# Refining a minibinder against a YraN family protein

The starting design was a 66-residue, four-helix minibinder modelled against a YraN family protein from Alphaproteobacteria. All structures and binding effects described here were computed, and none come from measurements.

Target sequence: MARWIWWIMGVMHLICHRIYVRHVKTLSLNRMHSSTSYSKGLFAEFLARMYLRMHGCRIIKSRYITGRNTNRAEIDIIARYKDTLIFIEVKRRNNLQCAWDAITPTQAVRLRRAAETYIITHNWRGDARFDAIMVCGWKIHWIKNAI

Starting binder: QEEDEAFAAAFNLDDDELEEYFIKFFRLLLRLFKEGKPEKAKKIVEKIRSAPDKEIIAFLMKISKQ

The binder lay along a largely hydrophobic helical stretch of the target, from W4 to L27, and reached a second patch around target F46 and M50. Binder helix 2 contacted both surfaces, with F22 between them. Helix 3 ran past target W7, V11 and I15, while helices 1 and 4 offered acidic side chains to target R18, R22 and K25.

Substitutions always refer to the binder. Each variant was compared with its parent, the best design up to that point.

## 1. L29I, R49M and D53E

Carrying L29I, R49M and D53E, the binder was predicted to hold the target about as well as the parent did. Binder I29 reached target I8, and M49 added contacts with target I15 and R18. Like the aspartate before it, E53 formed salt bridges with target R18 and R22. The extra contacts brought no net benefit, and the parent was kept.

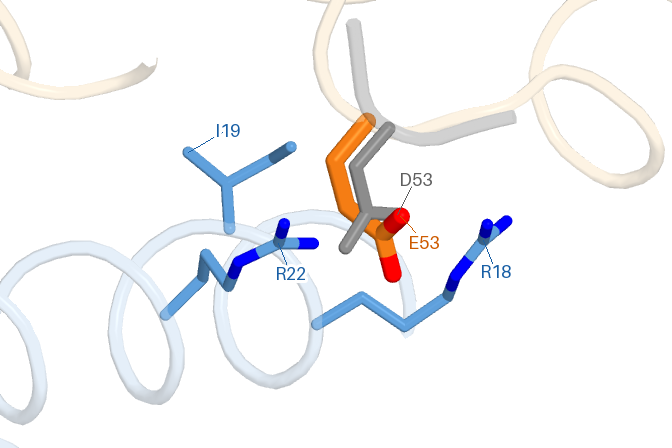
D53E beside target R18, I19 and R22, with the old side chain gray, the new one orange and target residues blue. The close-ups each come from a single predicted structure, whose polar contacts are dashed; the text goes by what most predictions agree on, which may be fewer bonds.

## 2. A8G and F22H

Relative to the parent, the variant with A8G and F22H was predicted to bind worse, and it was dropped. It could not be placed reliably on the target. Binder A8 had touched target T26, and F22 had nestled among target M12, C16, I19 and F46. Glycine tends to loosen helices and histidine is polar for such a pocket, so either could have been responsible.

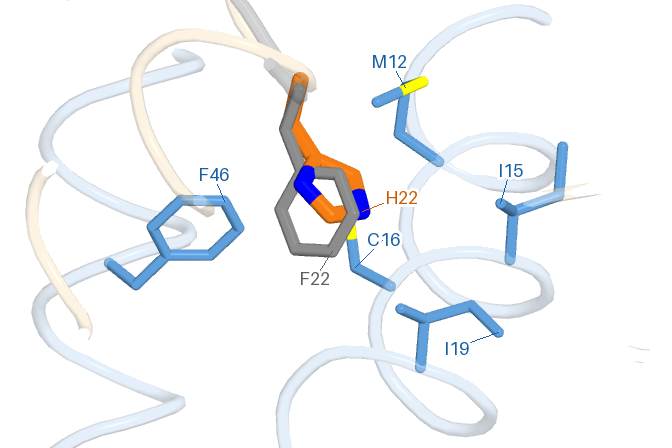
F22H among target M12, I15, C16, I19 and F46.

## 3. F22W and V45I

On this prediction, F22W with V45I would weaken binding, so neither was retained. No dependable binding geometry emerged. Both substitutions enlarged side chains already in contact, binder F22 in its pocket and V45 against target W7 and V11, which suggested crowding.

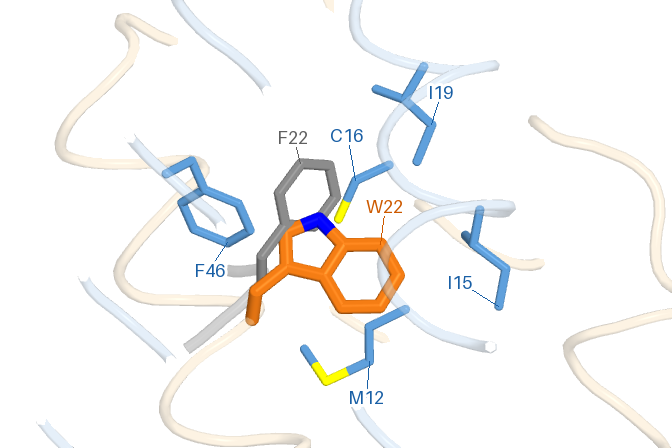
F22W among target M12, I15, C16, I19 and F46.

## 4. D14T and L30V

The variant with D14T and L30V was predicted to be a better binder and became the parent. Binder position 14 still only grazed target H23, and V30 kept the leucine's contact with target W4. Nearby, binder F33 gained target I8 and K34 gained target W4, although E19 lost its salt bridge to target R53. The shorter valine may have let helix 2 settle differently, but its effect was not separated from that of D14T.

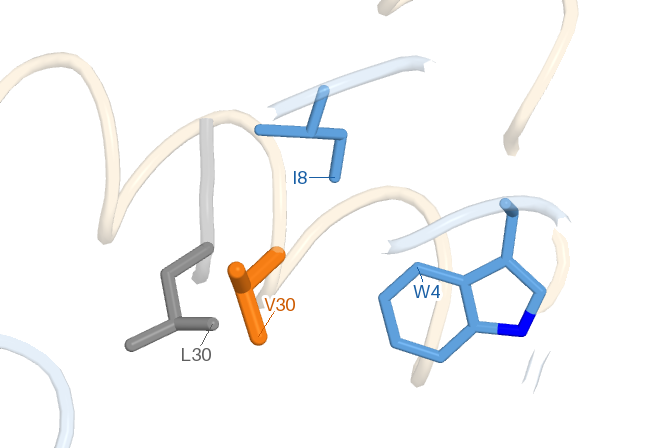
L30V near target W4 and I8.

## 5. F26Y and F33V

The computed effect of F26Y and F33V on binding was roughly neutral, leaving the parent in place. Binder Y26 kept target I8 and M54 but exchanged M12 for M9. Binder F33 had spanned target W4, W7 and I8, whereas valine touched M1 and W4. New contacts elsewhere, including a salt bridge from binder D15 to target R49, may have offset the losses.

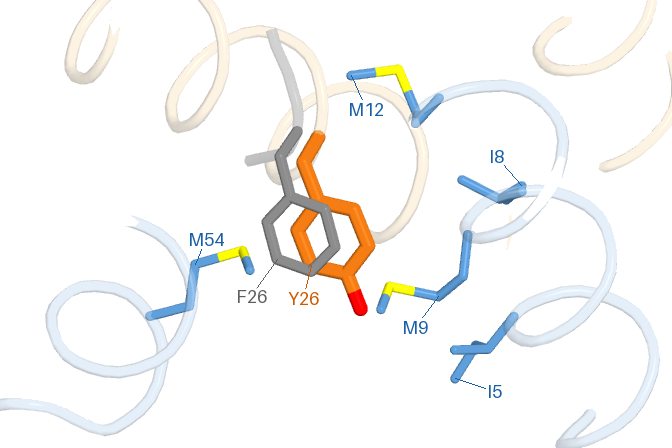
F26Y beside target I5, I8, M9, M12 and M54.

## 6. L13I and I56H

Predicted affinity following L13I and I56H turned out essentially unchanged, and the pair was not adopted. Binder position 13 remained in marginal contact with target H23 and L27, while H56 lay against target I19 as isoleucine had. Binder E19 regained its salt bridge to target R53, but A51 lost a backbone hydrogen bond to target R18.

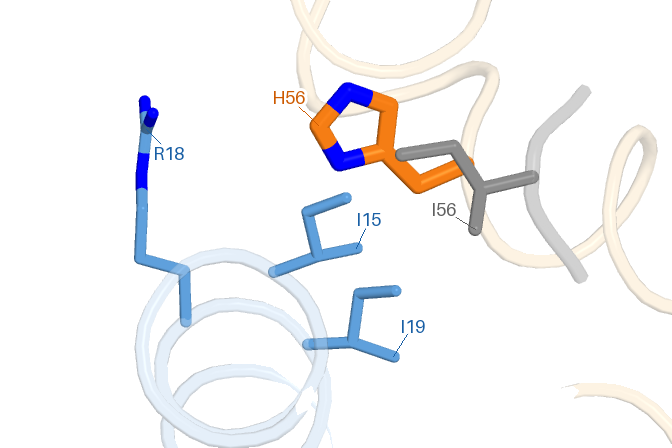
I56H near target I15, R18 and I19.

## 7. F33V and D53A

Carrying F33V and D53A, the binder formed a weaker predicted interaction than the parent, which was kept. The model settled on no trustworthy arrangement. Alanine could not reproduce the salt bridges from binder D53 to target R18 and R22, and valine removed the ring that covered target W4, W7 and I8. F33V had been tolerated alongside F26Y, which cast suspicion on the lost charge without proving the case.

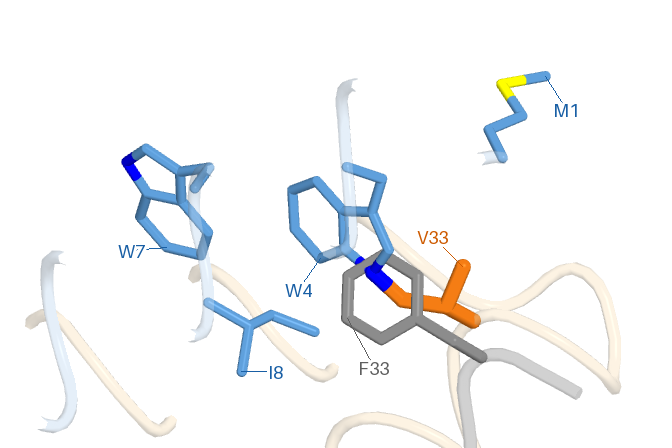
F33V near target M1, W4, W7 and I8.

## 8. E19R, E20V and R49L

Relative to the parent, the variant with E19R, E20V and R49L was expected to bind worse and was discarded. The binder's position was left uncertain. Binder E19 had touched target F46 and paired with target R49, so arginine there plausibly introduced repulsion. The other sites offered fewer clues: binder E20 had only brushed target R53, and binder R49 had made a backbone hydrogen bond with target R18.

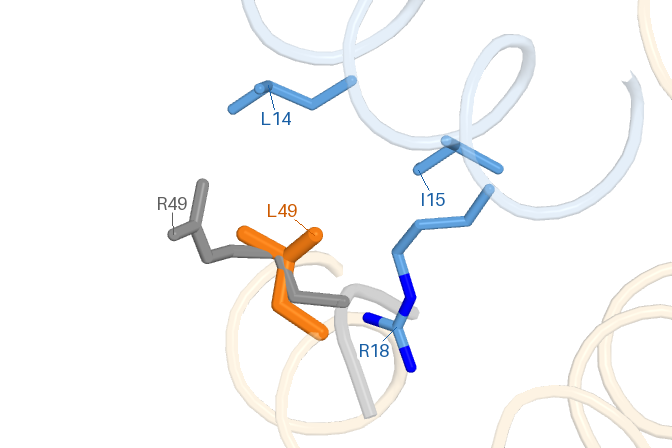
Binder R49L near target L14, I15 and R18.

## 9. E19D and F22W

On this prediction, E19D with F22W would make binding weaker, so the parent stayed. Again there was no reliable complex to inspect. Aspartate kept the charge of binder E19 but had less reach toward target F46 and R49. Tryptophan at binder position 22 had now fared poorly with different partners, consistent with a pocket too tight for it.

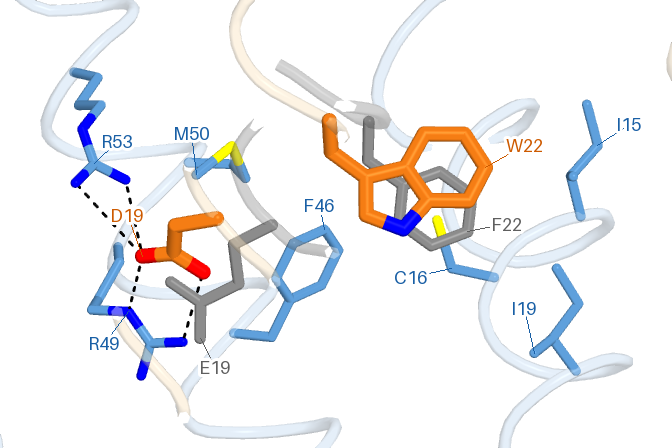
F22W and E19D near target I15, C16, I19, F46, R49, M50 and R53.

## 10. K42R and I57M

The variant with K42R and I57M was a better predicted binder than the parent and replaced it. Binder R42 lay against target W7 as lysine had, and its flat, charged guanidinium group may have suited the aromatic ring better. Binder M57 made less contact with target I19 than isoleucine had. Elsewhere, binder F25, V30 and A41 gained target V11, I8 and W7, respectively.

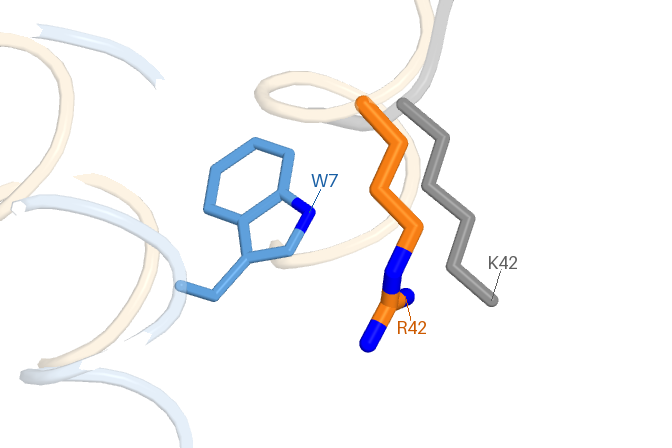
K42R beside target W7.

## 11. E19L, I48L and R49E

The modelled effect of E19L, I48L and R49E on binding was favorable, and all three were carried forward. Binder L19 gave up the salt bridge to target R49 and instead rested against target F46, R49 and M50, suggesting that this spot suited a hydrophobic side chain. Binder D15 took over the salt bridge and also hydrogen-bonded to target Y20. Binder L48 kept target I15, while E49 preserved the backbone bond to target R18 and brought a complementary charge near it.

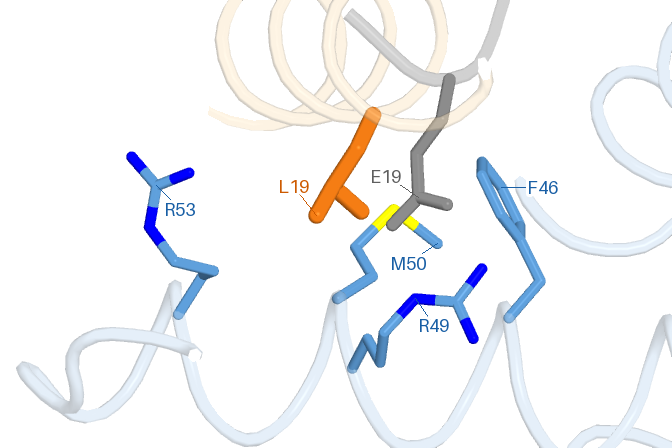
E19L beside target F46, R49, M50 and R53.

## 12. E3Y and V45M

Predicted affinity following E3Y and V45M turned out far lower, and both were rejected. Binder E3 had formed a salt bridge with target R22, whereas tyrosine found no lasting partner. Binder M45 added target I8 to its contacts with W7 and V11. More contact did not mean a better fit, and the longer side chain may have crowded helix 3 against the target.

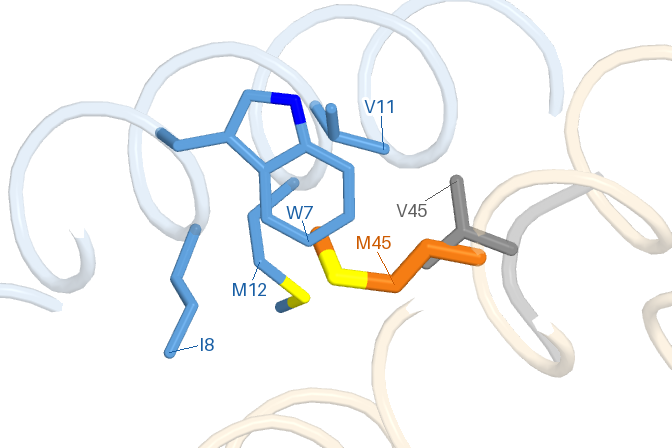
V45M beside target W7, I8, V11 and M12.

## 13. E3D and L48D

Carrying E3D and L48D, the binder was predicted to interact far more weakly than the parent, so neither was kept. It had no convincing placement. E3D merely shortened the acid facing target R22, but L48D put a charge where leucine had covered target I15. Burying that carboxylate against a hydrophobic side chain seemed the likelier cost.

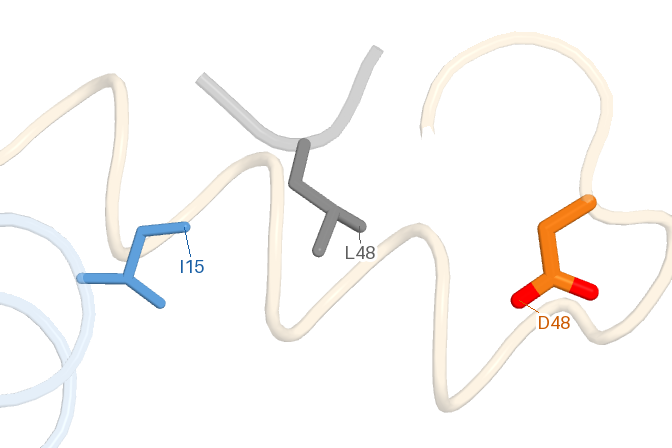
L48D near target I15, with the variant laid onto the parent's pose.

## 14. I23E, F25L and V45A

Relative to the parent, the variant with I23E, F25L and V45A was predicted to bind better, and it became the new parent. Binder I23 had lain against target M50 and R53; glutamate instead formed a salt bridge with R53. The smaller binder L25 still touched target M12 and I15, and A45 still touched target W7 and V11.

Trimming these side chains may have allowed a closer fit, as binder D15 gained contacts with target Y20, S39 and L42. Helix 1 lost several contacts, including the salt bridge from binder E3 to target R22, which evidently was not essential here.

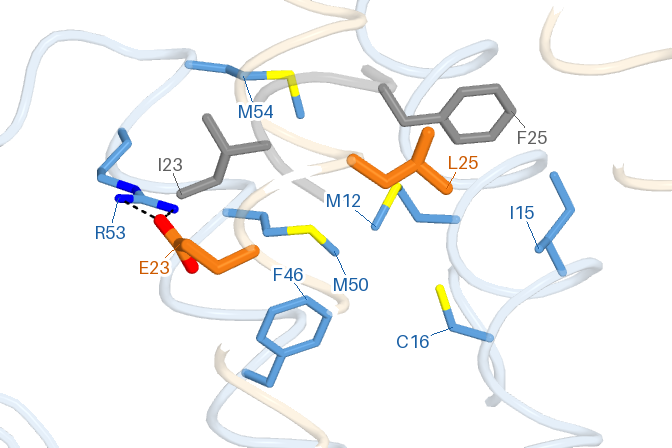
F25L and I23E near target M12, I15, C16, F46, M50, R53 and M54.

## 15. L19E, K40E and P52S

On this prediction, L19E, K40E and P52S would make binding much weaker, so the parent was retained. Binder L19 had by now sat among target Y20, L42, F43 and F46. Glutamate restored the salt bridge to target R49 but lost L42 and F43, and binder D15 lost its recent gains. Binder position 40 stayed clear of the target and S52 only skimmed target R18, pointing to position 19 as the likely main cause.

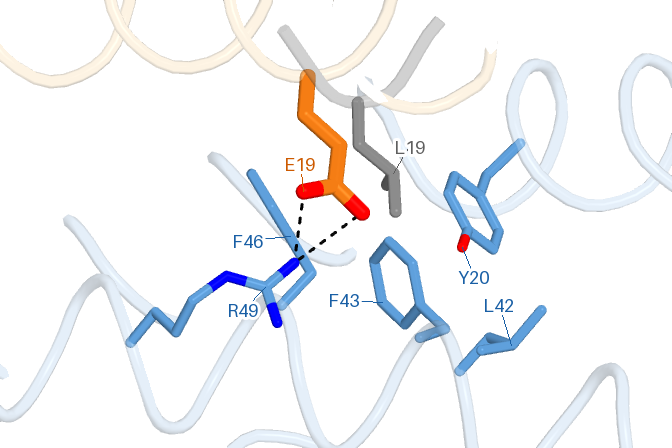
L19E beside target Y20, L42, F43, F46 and R49.

## 16. T14S, F22D and A45P

The variant with T14S, F22D and A45P was predicted to be a far worse binder and was set aside. It yielded no credible binding mode. Binder T14 had been peripheral, but F22D placed a charge in the pocket formed by target C16, I19, Y20, F43 and F46. Proline also risked distorting helix 3 opposite target W7 and V11.

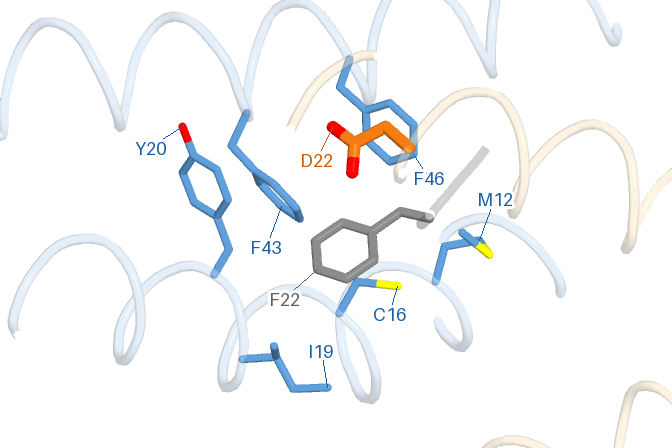
F22D near target M12, C16, I19, Y20, F43 and F46, with the variant laid onto the parent's pose.

## 17. F33V and P52S

The computed effect of F33V and P52S on binding was detrimental, and the parent stood. Binder V33 again touched target M1 and W4 while giving up W7 and I8, and binder L25 and L29 lost target I15 and I8, respectively. Binder S52 made only slight contact with target R18. The lost aromatic coverage may have mattered, although removing proline could also have loosened the loop.

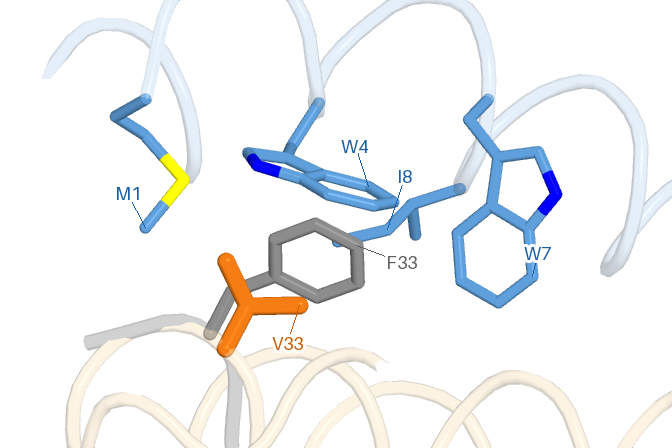
F33V near target M1, W4, W7 and I8.

## The resulting design

Variant 14 was the best overall, with a confidently modelled interface and far better predicted binding than the start. It carried D14T, E19L, I23E, F25L, L30V, K42R, V45A, I48L, R49E and I57M.

Final binder: QEEDEAFAAAFNLTDDELLEYFEKLFRLLVRLFKEGKPEKARKIAEKLESAPDKEIMAFLMKISKQ

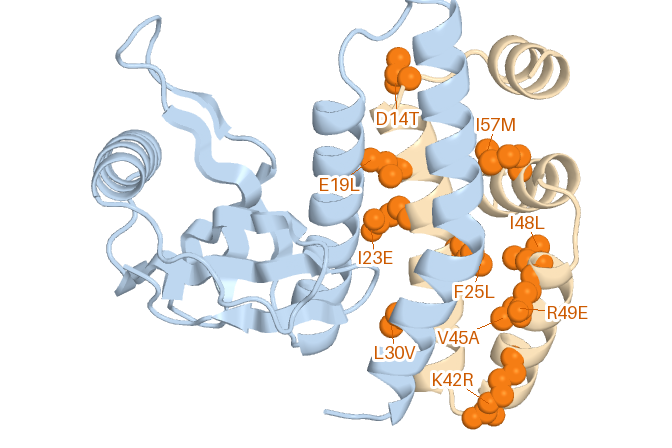
The whole final complex, with the target pale blue, the binder pale orange and side chains that differ from the start as orange spheres.

## What this target wants

Because substitutions were always made in groups, preferences at single positions remain inferences.

The predictions favored a hydrophobic center on binder helix 2, with F22 between the target's two surfaces and L19 against target Y20, L42, F43 and F46. Binder F26 covered target I8, M12, M50 and M54, and V30 and F33 extended that coverage to target W4. On helix 3, the favored combination was R42 against target W7, a small alanine at 45 facing target W7 and V11, and leucine at 48 over target I15.

Around the rim, the predictions favored acids on the binder: D53 for target R18 and R22, E23 for target R53, and D15 for hydrogen bonds to target H23 and S39.

They disfavored variants that replaced binder F22 with a larger, polar or charged residue, put a charge at 19 or 48, removed the acid at 53, or placed a bulkier residue or proline at 45. Valine at 33 was tolerated at best. Overall, the models preferred snug hydrophobic contact across the center, with charge pairing kept to the edges.